Nanobody design against a winged helix-turn-helix regulator

The target is a winged helix-turn-helix transcriptional regulator from Alphaproteobacteria.

Target sequence: MLDPTLAALSDPNRRAILARLAEGEATVAEIAAPLPISQPAVSHHLKVLEEAGLILRRVDGQRRPCRIAPDALAPLEAWITRLRSAMEHNYQHLDAILAEAPEGD

Starting nanobody, numbered sequentially along the chain: EVQLVESGGGLVQPGGSLRLSCAASGFTLSRYFMSWVRQAPGKGLEWVSYIYEPWLAINYADSVKGRFTISRDNSKNTLYLQMNSLRAEDTASYYCARVNFSKSRFDVWGQGTLVTVSS

All structures and binding outcomes here are computational estimates, and none has been measured.

1. With Y52P in CDR2 and F101M and S104T in CDR3, the modelled interface deteriorates sharply. Originally, Y52 rests on target A19, F101 lies against target A19, R20, E23 and P34, and S104 hydrogen-bonds to the backbone of target E30. The variant cannot be placed reliably, perhaps because two rings are lost while proline constrains CDR2. The starting design stays.

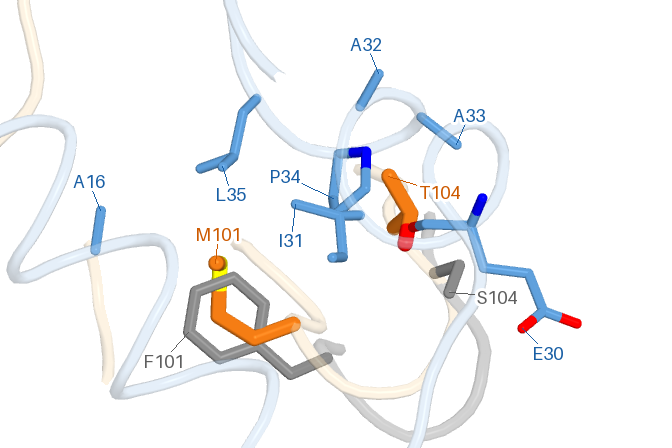
F101M and S104T near target A16, E30 and P34, with old side chains gray, new ones orange and target residues blue. In every panel, a dashed line is a polar contact in that particular model; the description keeps to bonds found in a majority of the models.

2. S30G in CDR1, with S102R and S104N, comes out ahead in the prediction and becomes the best design so far. S102 only grazes target E23, whereas the longer, positive arginine forms a salt bridge with it. N104 trades serine's backbone bond for a hydrogen bond to target R20 and packing against E30 and P34. These gains plausibly outweigh the loss of binder W55's backbone bond to target R15. Position 30 has no lasting contact.

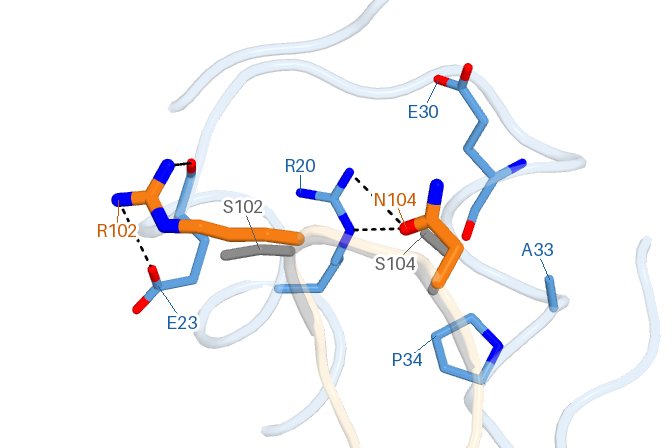
S104N and S102R with target R20, E23, E30 and P34.

3. The predicted effect of L56V and N59D in CDR2 is negative, so neither is kept. V56 retains the backbone bond to target R15, and D59 still meets target P12 and N13. Elsewhere, binder F33 loses target A16 and binder N104 loses target P34, but the contacts at the changed positions do not explain the decline.

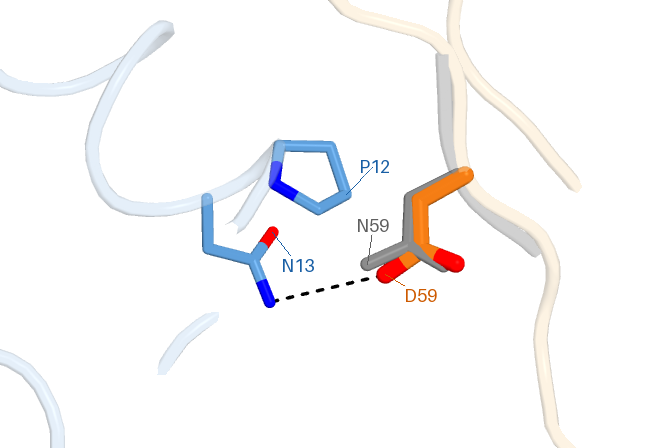
N59D beside target P12 and N13.

4. I58V, V99W, F101E and N104L together are strongly disfavored by the calculation and are dropped. No dependable binding geometry emerges. Glutamate puts a negative charge where F101 covers a largely nonpolar patch beside target E23, and leucine cannot reproduce N104's hydrogen bond to target R20. Either could hurt, as could tryptophan's bulk near target P34.

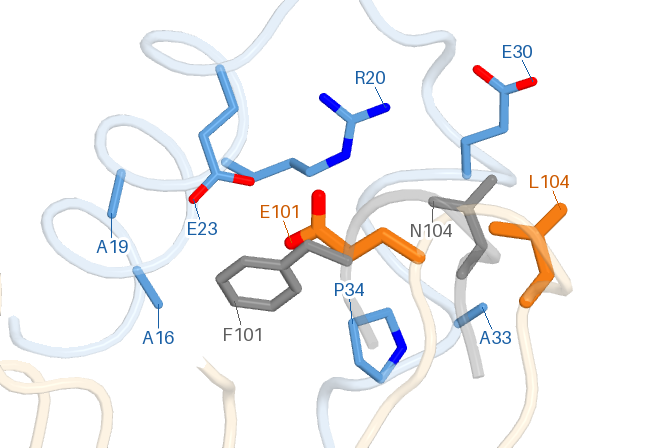
F101E and N104L with target A19, R20, E23 and P34.

5. Pairing W55E with N59I leaves the design far behind in the prediction, with no trustworthy placement. In the best design so far, W55 covers L18, A19 and A22 on a target helix, a surface poorly suited to glutamate. Isoleucine also lacks the polar group that N59 offers target N13.

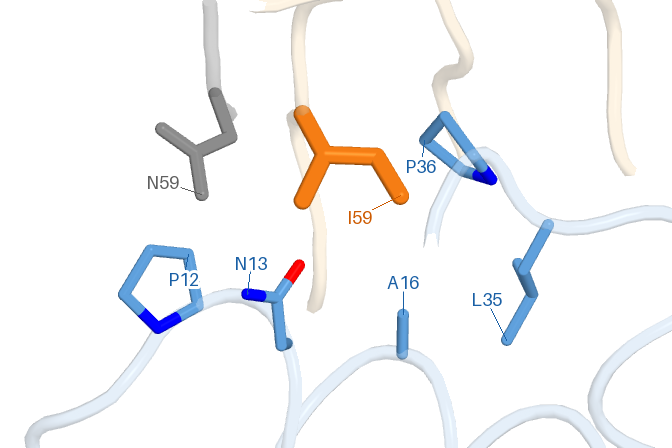
N59I near target P12, N13 and A16.

6. The variant carrying L56P, A57L and V99E is much inferior by the score and is set aside. Its new contacts are uncertain. Proline may distort the backbone through which L56 bonds to target R15, leucine may crowd target A16 where A57 fits, and glutamate brings charge toward nonpolar target P34.

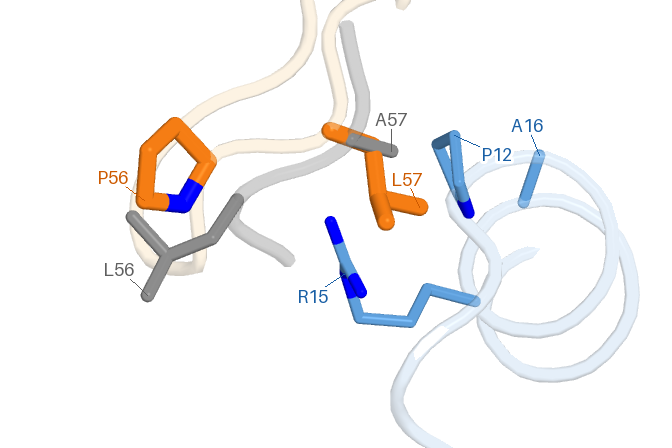
A57L and L56P beside target P12, R15 and A16.

7. With Y32S and F101L, the modelled interface improves, and both changes are carried forward. Leucine keeps the packing on target A19 and R20 and the backbone bond to R20, while giving up target E23, P34 and L35. Binder V99 now settles against target P34. A smaller hydrophobic residue may let CDR3 seat better, although Y32S, which has no stable target contact, could contribute indirectly.

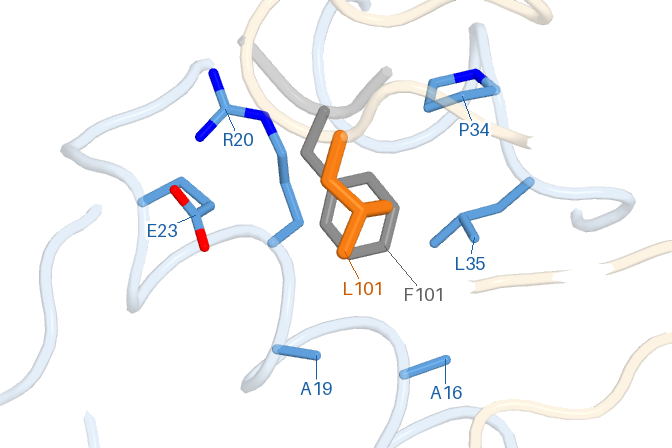
F101L with target A19, R20, E23 and P34.

8. A57W, N59Q, V99Y and R102Y have a strongly negative predicted effect and are discarded. The complex is too uncertain to read. The first three enlarge side chains already touching the target, at R15 and A16, at P12 and N13, and at P34 respectively, so crowding is plausible. Tyrosine also cannot keep R102's salt bridge to target E23.

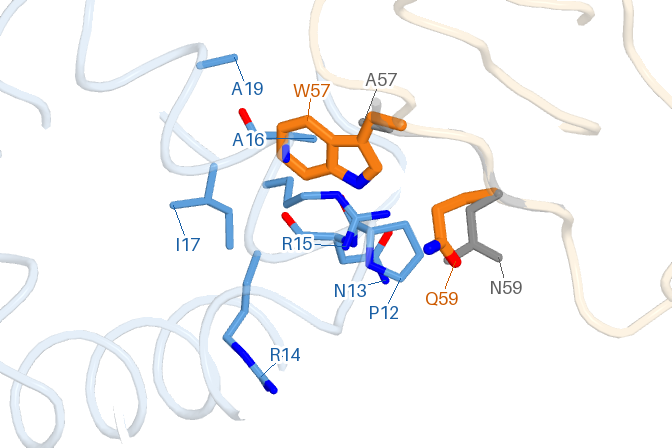
A57W and N59Q near target P12, N13, R15 and A16.

9. Combining W55Y, L56F, A57S and R102Q puts the variant far behind the best design so far in the prediction. Y55 gains a backbone bond to target R15 and keeps A19, but misses L18 and A22. S57 exchanges packing on target R15 and A16 for a bond to the P12 backbone, and Q102 replaces the salt bridge to target E23 with a hydrogen bond and packing. F56 keeps its backbone bond. The added polar contacts apparently do not repay the losses.

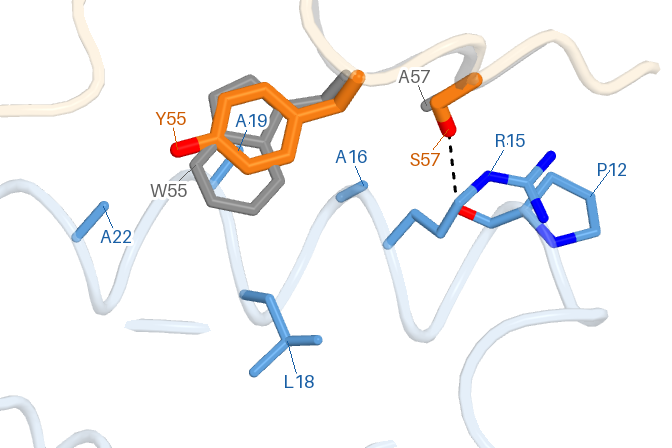
W55Y and A57S with target P12, R15, L18, A19 and A22.

10. Under Y52F, N59I, R102A and R105L, the modelled interface deteriorates greatly, and none is retained. There is no reliable geometry to inspect. The changes remove the groups behind N59's hydrogen bond to target N13 and R102's salt bridge to target E23, which may leave too little to orient the binder.

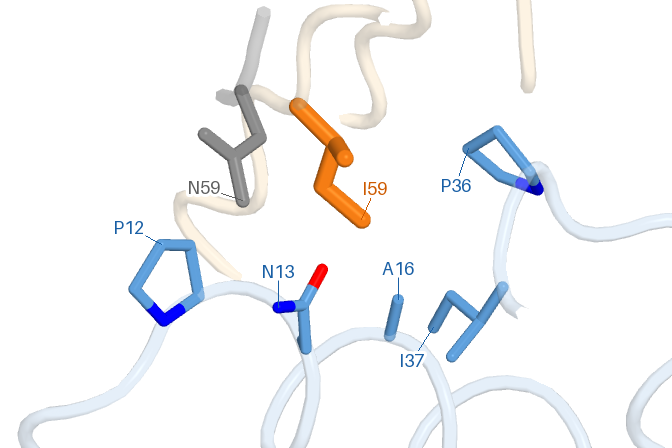
N59I beside target P12, N13 and P36.

11. Y50W, I58V, R102T and R105K are heavily disfavored by the calculation, which finds no convincing arrangement. In the best design so far, Y50 hydrogen-bonds to target P12 and N13 while its ring contacts A16 and P36. Tryptophan is larger and has no hydroxyl, making it a likely culprit, though the charge at binder position 102 disappears too.

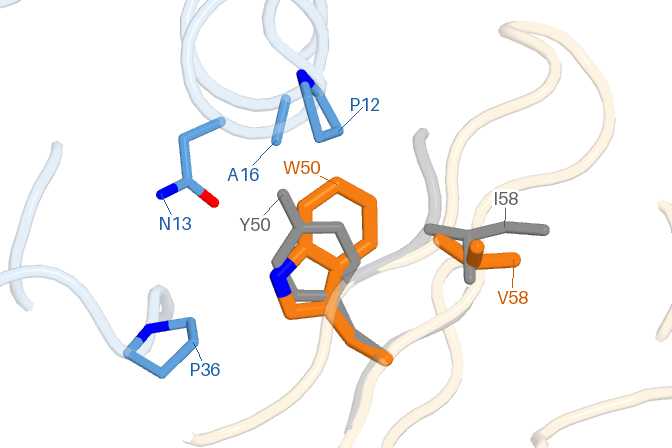
Y50W and I58V near target P12, N13, A16 and P36.

12. N59S, N100D, R105N and F106G give a design that is superior by the score, and all four are kept. Serine preserves the hydrogen bond to target N13 without packing on P12. The three CDR3 positions have little or no target contact before or after. Binder W47 gains target P34 and binder Y50 gains target L35, while F33 leaves target A16 and L35, and Y50 loses its bond to the target N13 backbone. This suggests a subtle reseating that no single change can claim.

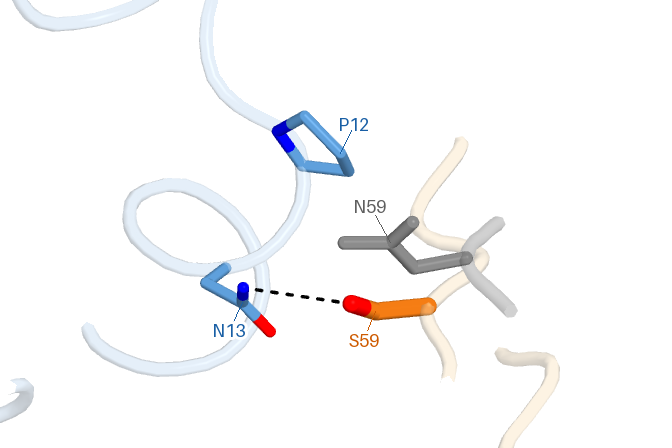
N59S beside target P12 and N13.

13. L56S with I58L is about neutral in the prediction, so the trial 12 design stays. Position 56 bonds to target R15 through its backbone, which serine supplies equally well. Position 58 only brushes target P12 with either side chain.

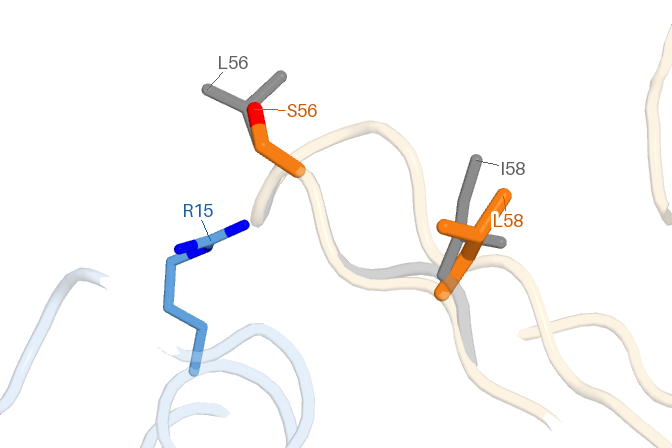
L56S and I58L with target R15.

14. The predicted effect of W55F, L101F and N105Y is strongly negative, and they are dropped. F55 holds target R15 and A19 but loses L18 and A22, as tyrosine does in trial 9, suggesting that a single ring is too small for this patch. F101 adds contact with target E23, and Y105 loses a marginal touch on target P34.

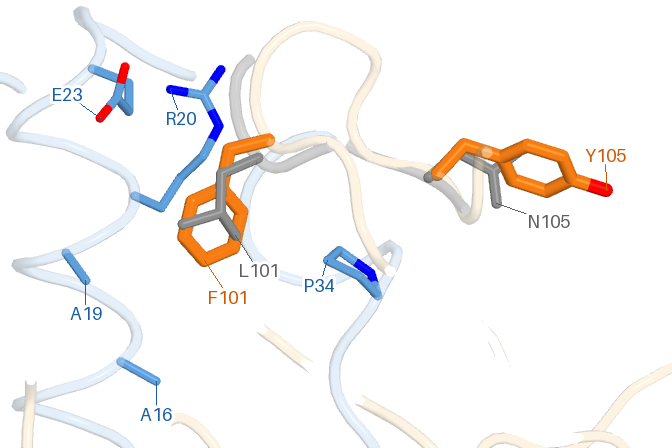
L101F and N105Y with target A19, R20, E23 and P34.

15. A57V plus L101I proves far inferior by the score and is not adopted. I101 keeps leucine's contacts, and V57 adds target R15 to A16. However, binder Y50 and N104 lose their hydrogen bonds to target P12 and R20, and V99 leaves target P34, although N104 gains target A33. Both new side chains branch close to the backbone and may nudge their neighbors out of position.

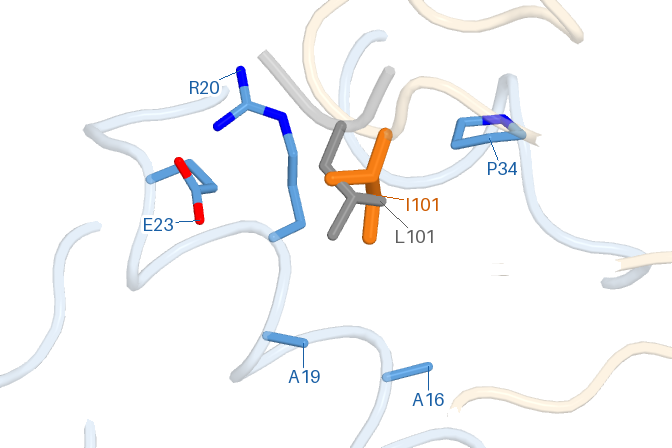
L101I near target A16, A19 and R20.

16. After S35A, Y50E, L56D and R102H, the modelled interface deteriorates severely, and the best design so far stands. The variant's placement is unresolved. Losing the Y50 ring from target A16, L35 and P36 seems especially costly, since a charged side chain would cover them poorly. Histidine may also fail to reach target E23 as R102 does.

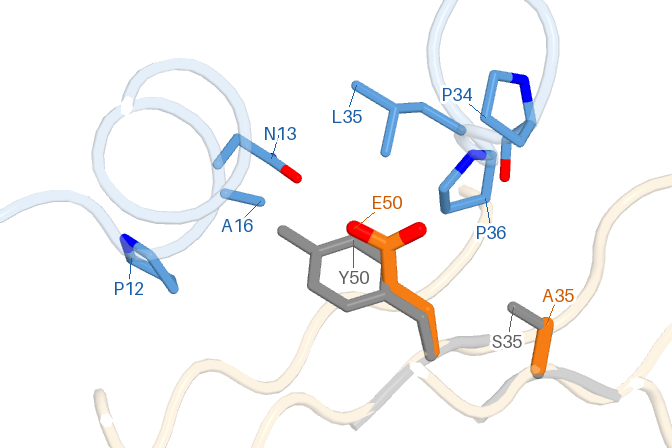
Y50E and S35A with target N13, A16, P34 and P36.

17. Y52F, L56I, L101F and R102K come out far behind in the prediction. F52 and I56 preserve the contacts with target A19 and R15. F101 gains target P34 but loses its backbone bond to R20. R102 at this stage lies against target E23 and bonds to its backbone, while lysine finds no stable partner, so positive charge alone appears insufficient.

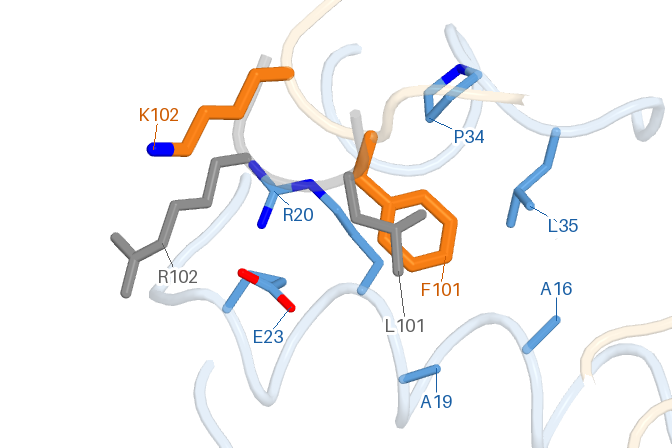
L101F and R102K with target R20, E23 and P34.

The best design overall comes from trial 12. It carries S30G, Y32S, N59S, N100D, F101L, S102R, S104N, R105N and F106G, and its confidently predicted interface is far superior to the starting one by the score.

Final sequence: EVQLVESGGGLVQPGGSLRLSCAASGFTLGRSFMSWVRQAPGKGLEWVSYIYEPWLAISYADSVKGRFTISRDNSKNTLYLQMNSLRAEDTASYYCARVDLRKNNGDVWGQGTLVTVSS

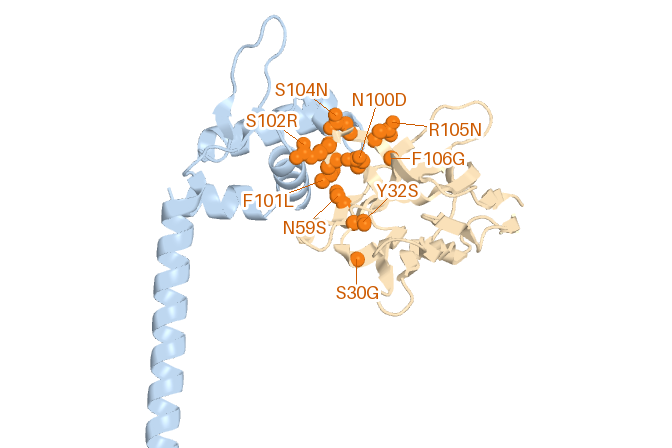
The final complex, with the target pale blue, the binder pale orange and side chains that differ from the start as orange spheres.

The predictions favor a binder that covers the target's helical face around A16 and A19 and its P34 to P36 loop with nonpolar groups, bordered by hydrogen bonds. In CDR2, that means Y50 for both ring and hydroxyl, Y52 against target A19, W55 to reach target L18 and A22, a compact A57, and a small neutral polar residue at 59 for target N13. Framework W47 and CDR3 V99 cover the target loop. Elsewhere in CDR3, the favored set is L101 against target A19 and R20, R102 for target E23, and N104 for target R20 and E30. Binder position 56 works through its backbone and accepts serine as well as leucine.

The predictions argue against shrinking W55, enlarging A57 or V99, putting acidic residues on the nonpolar contacts, and adding proline to CDR2. Every trial combines several changes, so these preferences at individual positions remain inferences.